The target is an EthD domain-containing protein from the leotiomyceta fungi, and the sequence here may be just one domain of it: MPAATATVLYPQTSDSDFKLDYYLSSHMPMVMKHFGPHGMTGYNVTKLTGTPSGDKSEYSVQCILQFEQADQIPKALAAEGATVMGDIPNFSNKQPVIFLGEVVGTN

The site is a largely nonpolar surface where a helical stretch meets a loop and a strand. Facing it is a nanobody of 117 residues, which starts as: EVQLVESGGGLVQPGGSLTLSCAASGFTFSDAMMAWYRQAPGKKRELVAYILIDGSTDYMKSVKGRFTISRDNAKNSVYLQMNSLRAEDTAVYYCAALDFRIFKAYWGQGTLVTVSS

Predicted complex (target, then binder):
């Protein structure tokens, strides 16, 4: 079970272009290779399909990066973040937002 | 135009000290994580130290206790104080800014540090 997460959200606007096949087959394996030595244990990717009221979601893709400990995330980003960020133009024309968090409950 | 300009590199004897400076412009300096990286000939570029927007810092193990990173948001500058220098510290040192609000990384041109033994 991860103790911490980094949540990455890619904005969705009328001109958004997200290459999901590249993201899953190339980008995320590269992220795992680079962040794994810094405590990343896994990830999940969710294609966001809307809101409960039927409105279009403001974000198209969510990725949750799972880490052993919260203090690993800033170190991973400092050590390898430039490399990971440099790949974003290969799959997205939108810059993501990132939120760091601690896992405080699970089922 | 984003610019990161390193200065302060040079030739120094083992045990000596240098202060590297990096002057930044063209982005919101106070919103960026600042870092120093180094690359020795034939080696992979490695993180040396970083400083977050709240001022918290960390260092690679081999430099901890010898190097100090600091930032001055009023001058848009980041510094690396290097003490007790060793031959293995010889490298080109790069200043970098990582802005996670826009997922951009910016790099300086580098400044050479040579520690002769």
């Amino acid at each position: 079970m991860p103790a911490a997460t980094a949540t990455v959200l890619y904005p969705q606007t009328s001109d958004s272009d997200f290459k999901l096949d590249y993201y899953l087959s190339s980008h995320m394996p590269m992220v795992m290779k680079h962040f794994g030595p810094h405590g990343m244990t896994g990830y999940n990717v969710t294609k966001l399909t809307g809101t409960p009221s039927g409105d279009k979601s403001e974000y198209s893709v969510q990725c949750i990066l799972q880490f052993e400990q919260a203090d690993q995330i800033p170190k991973a980003l400092a050590a390898e973040g430039a490399t990971v960020m440099g790949d974003i133009p290969n799959f997205s024309n939108k810059q993501p937002v990132i939120f760091l968090g601690e896992v405080v409950g699970t089922n | 135009e984003v610019q990161l300009v390193e200065s302060g590199g040079g030739l120094v004897q083992p045990g000596g000290s240098l202060t590297l400076s990096c002057a930044a412009s063209g982005f919101t300096f106070s919103d960026a994580m600042m870092a120093w990286y180094r690359q020795a000939p034939g080696k992979k570029r490695e993180l040396v130290a970083y400083i977050l927007i709240d001022g918290s810092t960390d260092y690679m193990k081999s430099v901890k206790g010898r190097f100090t990173i600091s930032r001055d948001n009023a001058k848009n500058s980041v510094y690396l104080q290097m003490n007790s220098l060793r031959a293995e510290d010889t490298a080109v040192y790069y200043c970098a800014a990582l802005d996670f609000r826009i997922f951009k990384a910016y790099w300086g041109q580098g400044t050479l540090v040579t520690v002769s033994s």

Every structure and binding outcome here is a prediction, with no laboratory measurement behind it. Numbering runs sequentially along each chain, without an antibody scheme. Each round makes substitutions in the parent, the best binder so far.

## Round 1

Binder Phe100, in CDR3, rests against target Leu77 and Met85. Does Phe100Glu make this a weaker binder?

Result: Yes, weaker in the prediction. No reliable pose emerges, but a charged carboxylate probably suits these greasy neighbours poorly.

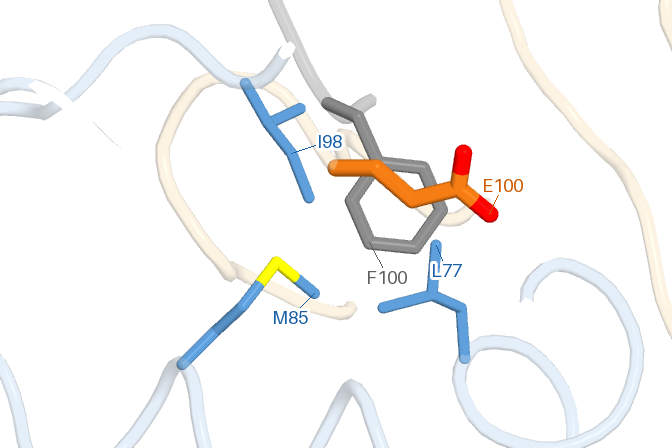
Phe100Glu near target Leu77, Met85 and Ile98, with the old side chain gray, the new one orange and target residues blue. Here and below, any dashes link polar atoms that lie close in one sampled model; the description keeps to bonds found in a majority of the models.

## Round 2

In CDR1, binder Met33 touches target Ala78. Would Met33Leu hurt how the binder sticks?

Result: Yes, it is predicted to hurt badly. The variant cannot be placed with confidence. Both residues are hydrophobic, so leucine's branching or shorter reach may be the trouble.

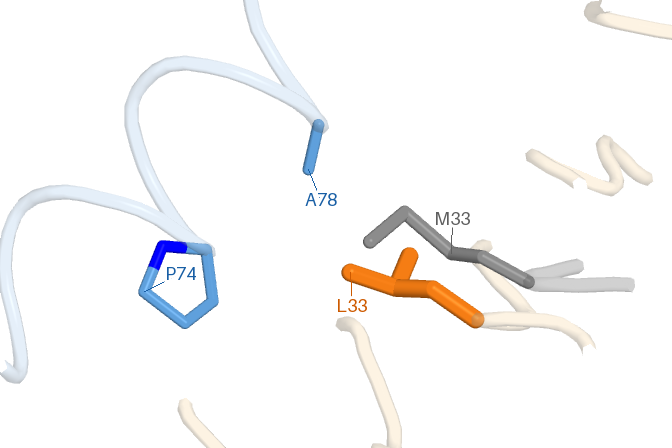
Met33Leu beside target Pro74 and Ala78.

## Round 3

Binder Phe100 meets target Leu77 and Met85, while binder Phe103 lies among target Met85, Ile88, Pro96 and Ile98. Is binding enhanced by Phe100Tyr + Phe103Trp?

Result: No, predicted binding is greatly diminished. The pose is uncertain, and the added hydroxyl, the larger ring or both could disturb the fit.

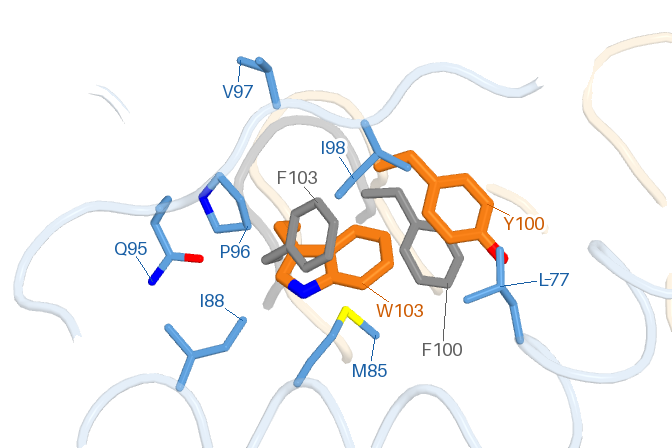
Phe100Tyr + Phe103Trp among target Leu77, Met85, Ile88 and Gln95 through Ile98.

## Round 4

In CDR3, binder Leu98 contacts target Gly81, Ala82 and Met85, and binder Ala105 meets the same Ala82. What happens to binding with Leu98Thr + Ala105Tyr?

Result: Modelled binding deteriorates sharply. No dependable structure shows why, though threonine may give up nonpolar contact and tyrosine may crowd the helix.

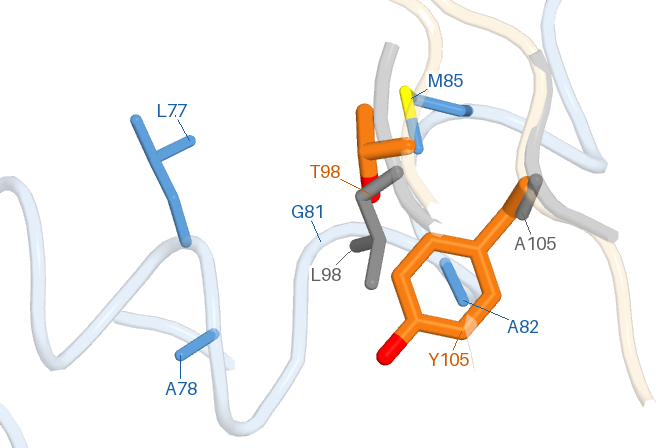
Leu98Thr + Ala105Tyr on the parent's pose, near target Gly81, Ala82 and Met85.

## Round 5

Binder Tyr50, in CDR2, leans on target Lys75 and Ala78, and binder Leu98 on target Gly81, Ala82 and Met85. If Tyr50Phe + Leu98His were the only difference from the parent, would binding stay the same?

Result: No, it is expected to fall steeply. The placement is unresolved. Losing a hydroxyl or burying a polar histidine could each be costly.

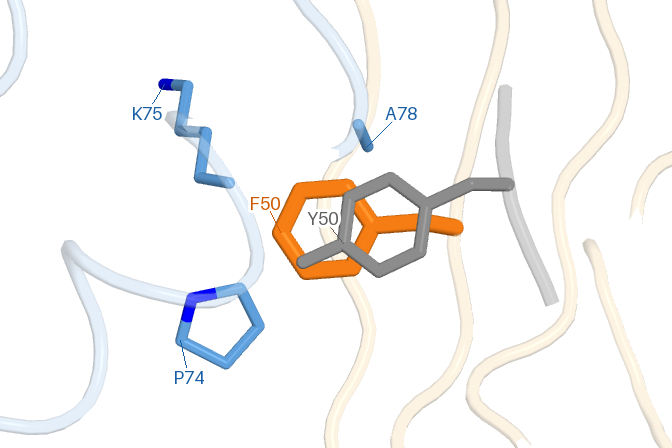
Tyr50Phe beside target Pro74, Lys75 and Ala78.

## Round 6

The backbone of binder Ile102, in CDR3, hydrogen-bonds to target Gln95, and binder Ala105 touches target Ala82. Does Ile102Pro + Ala105Lys weaken the binder?

Result: Yes, it is computed to be far weaker, with no trustworthy pose. Proline restricts the backbone and removes its amide hydrogen, while lysine adds length and charge; either might be responsible.

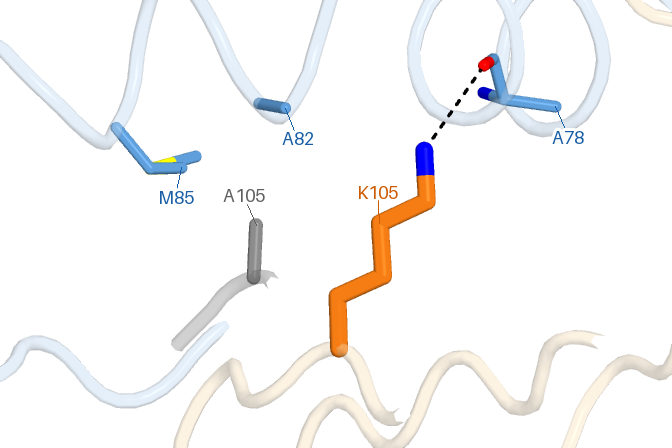
Ala105Lys near target Ala78, Ala82 and Met85.

## Round 7

Binder Ile53, in CDR2, makes no lasting target contact, while binder Ile102 has that backbone bond to target Gln95. Would Ile53Val + Ile102Val hurt binding?

Result: No, it is actually predicted to help, and both substitutions enter the parent. Each trims away one carbon. Binder Val53 still has no regular partner on the target, and binder Val102 only grazes target Gln95, so the contacts do not explain the gain.

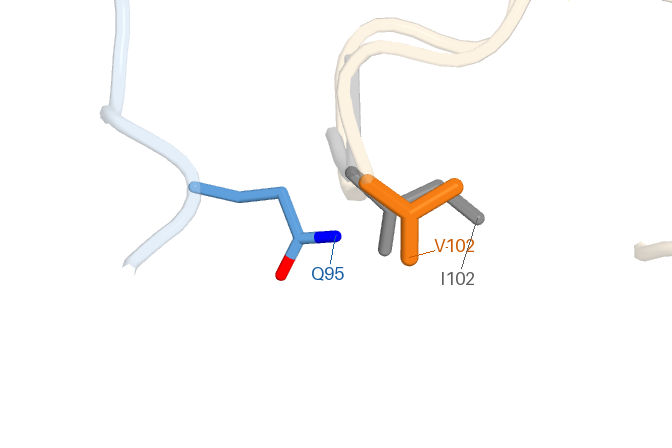
Ile102Val beside target Gln95.

## Round 8

In this parent, binder Met33 touches target Pro74 and Ala78, and binder Asp58, in CDR2, brushes target Lys75. Is binding enhanced by Met33Phe + Asp58Tyr?

Result: No, modelled binding is much diminished. The new contacts are uncertain. Either ring might fit poorly, or the negative charge near the target lysine might be missed.

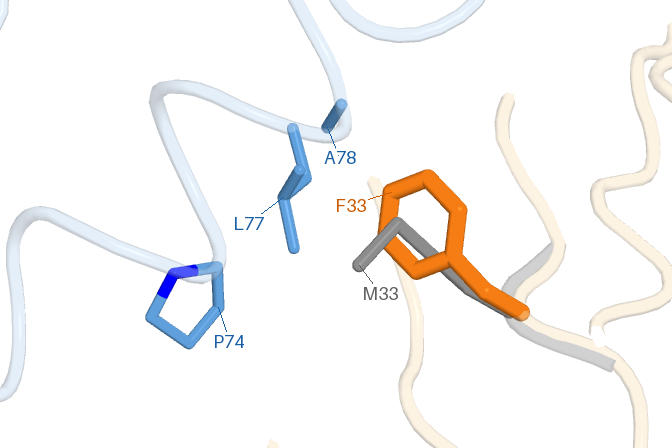
Met33Phe on the parent's pose, with target Pro74, Leu77 and Ala78.

## Round 9

Binder Asp58 just reaches target Lys75, and binder Phe100 covers target Leu77 and Met85. What happens when the binder carries Asp58Ser + Phe100Asn?

Result: Predicted binding deteriorates severely, leaving no clear pose. A polar residue at binder position 100 may again be costly, although the serine could contribute.

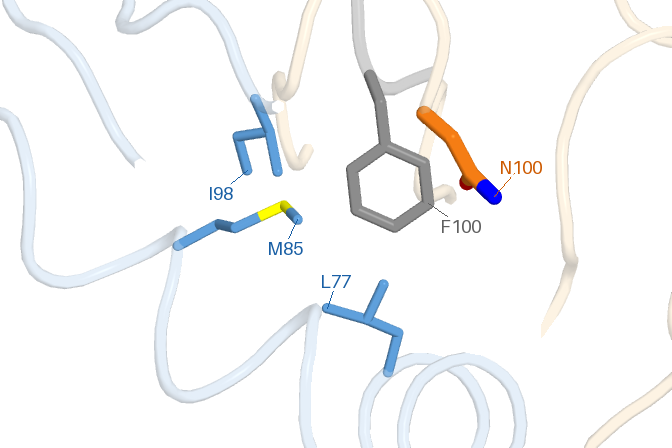
Phe100Asn near target Leu77, Met85 and Ile98.

## Round 10

Binder Tyr50 now spans target Pro74, Lys75 and Ala78. With Tyr50Ser as the only difference, would binding remain the same?

Result: No, it is computed to decrease greatly. Binder Ser50 keeps no consistent contact with the target, probably because it is too short to reach the helix.

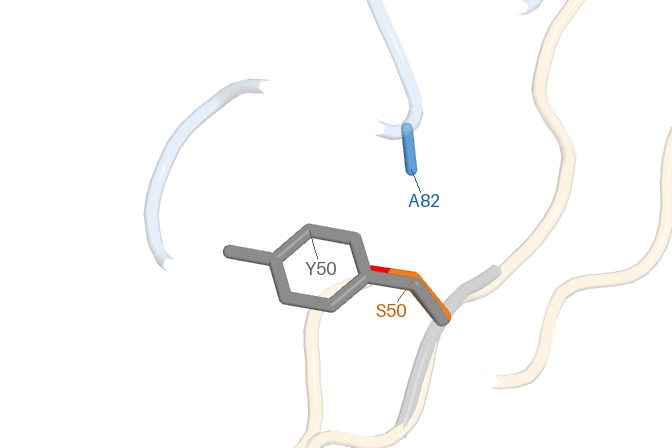
Tyr50Ser with target Ala82, the parent laid onto the variant's pose.

## Round 11

Binder Tyr50 lies along target Pro74, Lys75 and Ala78, and binder Ala105 against target Ala82. Does Tyr50Asp + Ala105Trp make a weaker binder?

Result: Yes, much weaker by prediction, and its position on the target is unclear. Aspartate may forfeit the ring's contacts, while tryptophan may overfill an alanine's space.

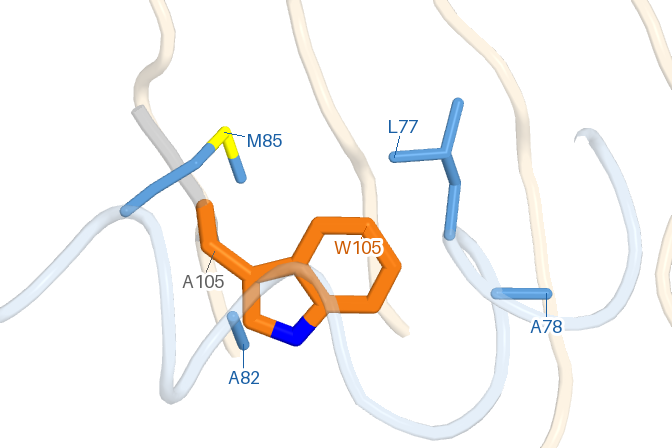
Ala105Trp on the parent's pose, near target Leu77, Ala78, Ala82 and Met85.

## Round 12

Binder Phe103 nestles among target Met85, Ile88, Pro96, Val97 and Ile98, while binder Lys104 skims target Met85 and Gln95. Would Phe103Trp + Lys104Phe hurt how the binder sticks?

Result: Yes, it is predicted to hurt. The binder shifts, bringing its Trp103 against target Ala6, Leu65, Ile73, Leu77 and Ile98, its Phe104 against target Gln95, and its Leu98 against target Ala82.

Meanwhile, target Ala78 loses its backbone hydrogen bond with binder Tyr37 and its contact with binder Leu47, and binder Met33 leaves target Pro74. These losses along the helix plausibly outweigh the gains.

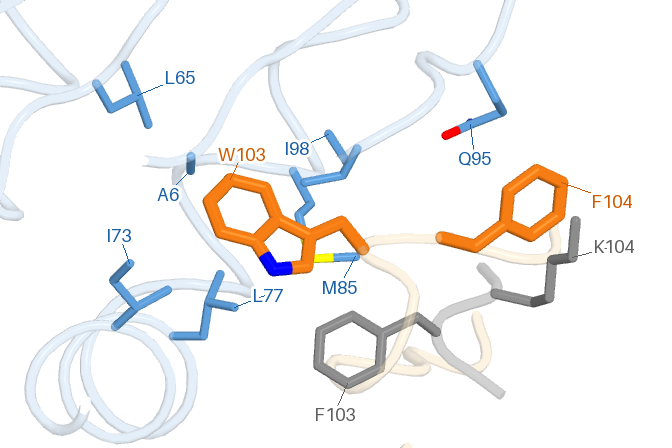
Phe103Trp + Lys104Phe with target Ala6, Leu65, Ile73, Leu77, Gln95 and Ile98, the parent laid onto the variant's pose.

## Round 13

Binder Ala32, in CDR1, has no stable target contact, whereas binder Phe103 bridges target Met85, Ile88 and Pro96 through Ile98. Is binding enhanced by Ala32Asn + Phe103Met?

Result: No, it is expected to be sharply diminished. No convincing pose appears. Flexible methionine may replace a flat ring poorly, though an effect of the asparagine cannot be excluded.

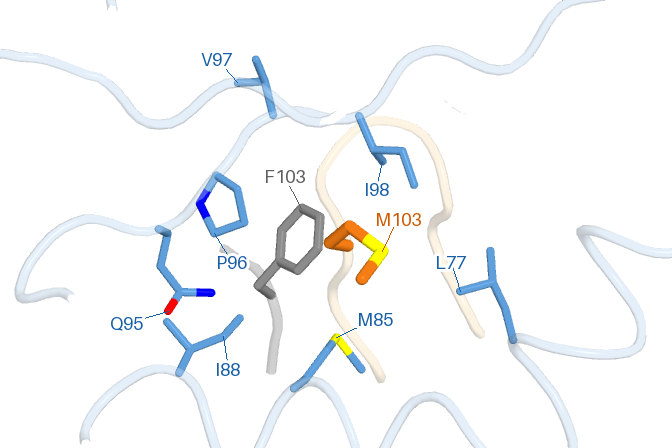
Phe103Met among target Met85, Ile88 and Gln95 through Ile98.

## Round 14

Binder Met33 meets target Pro74 and Ala78, and binder Phe100 meets target Leu77 and Met85. What happens to binding with Met33Ser + Phe100Glu?

Result: Computed binding deteriorates heavily, and the arrangement is in doubt. The glutamate alone costs less in round 1, suggesting that the short, polar serine adds damage, although the parents differ.

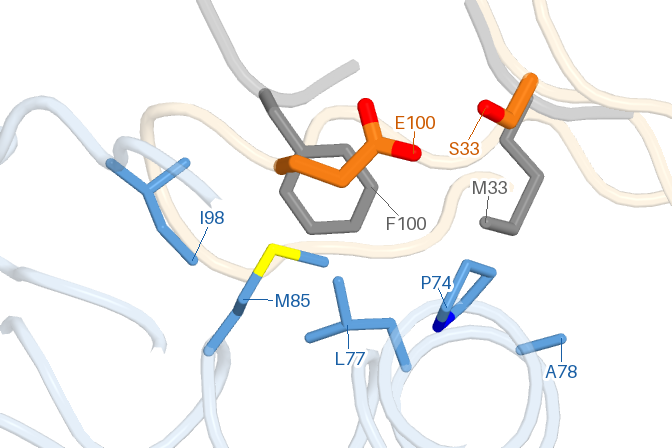
Met33Ser + Phe100Glu on the parent's pose, near target Pro74, Leu77, Ala78 and Met85.

## Round 15

The ring of binder Tyr50 covers target Pro74, Lys75 and Ala78. If Tyr50Val were the only change, would binding stay the same?

Result: No, it is predicted to drop a long way, with no secure placement. Nonpolar valine fares badly just as polar serine does, which suggests that the ring's reach and breadth matter.

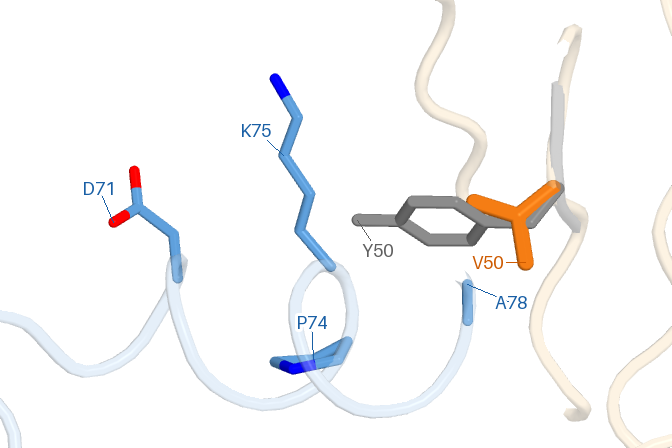
Tyr50Val on the parent's pose, with target Asp71, Pro74, Lys75 and Ala78.

## Round 16

Binder Met33 sits against target Pro74 and Ala78. Does Met33Trp make this a weaker binder?

Result: Not weaker; it is in fact predicted to be stronger, and the substitution is kept. Binder Trp33 contacts target Pro74, Leu77 and Leu100, and binder Leu98 gains target Ala82. The broad indole probably helps by linking nonpolar surfaces on the helix and strand, a span that smaller side chains may not manage.

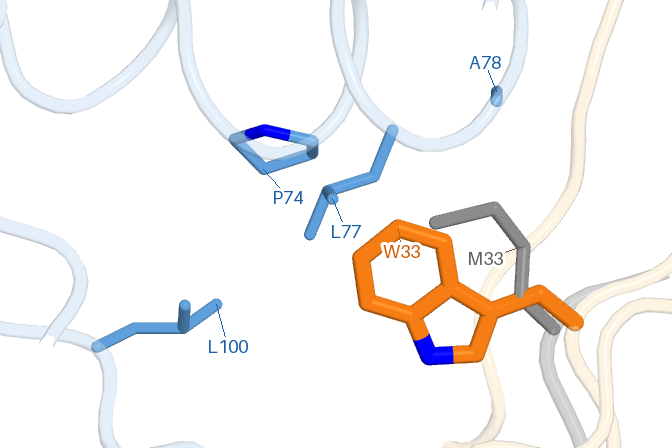
Met33Trp among target Pro74, Leu77, Ala78 and Leu100.

## What the target wants

The best design carries Met33Trp + Ile53Val + Ile102Val and is predicted to bind far better than the start, with moderate confidence in its interface. Its sequence is: EVQLVESGGGLVQPGGSLTLSCAASGFTFSDAWMAWYRQAPGKKRELVAYILVDGSTDYMKSVKGRFTISRDNAKNSVYLQMNSLRAEDTAVYYCAALDFRVFKAYWGQGTLVTVSS

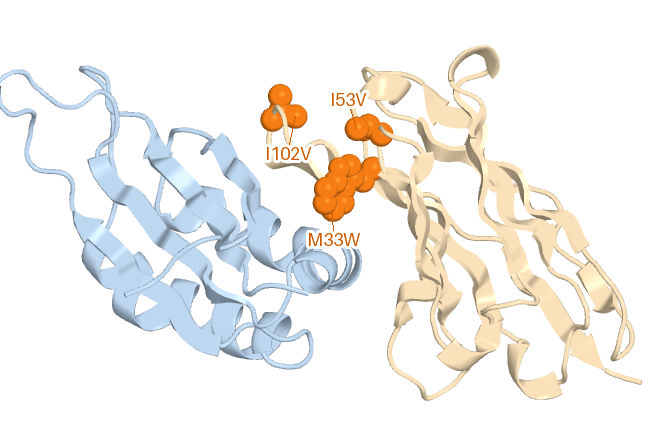
The whole final complex, target pale blue and binder pale orange, with side chains that differ from the start as orange spheres.

The predictions favor a binder with aromatic side chains of particular shapes. Its Trp33 reaches from the target's helix to the strand, and its Tyr50 lies across target Pro74, Lys75 and Ala78. Its Phe100 covers target Leu77 and Met85, and its Phe103 fits between target Met85, Ile88 and Pro96 through Ile98. The evidence is clearest at binder positions 33, 50 and 100, each of which is changed alone.

Around these, binder Leu98 and the small Ala105 sit close to the helical surface, though they are tested only in paired substitutions. The binder's framework also takes part, untested: Tyr37 hydrogen-bonds to the backbone of target Ala78, while its Leu47 and Trp107 cover target alanines. The valines at binder positions 53 and 102 are favored as a pair, for no evident reason.

The predictions argue against leucine at binder position 33, small side chains at 50 and negative charge at 100. Extra bulk is no general remedy, since both variants with binder Trp103 fare worse. What they favor is added nonpolar contact that leaves the existing hold on the helix in place.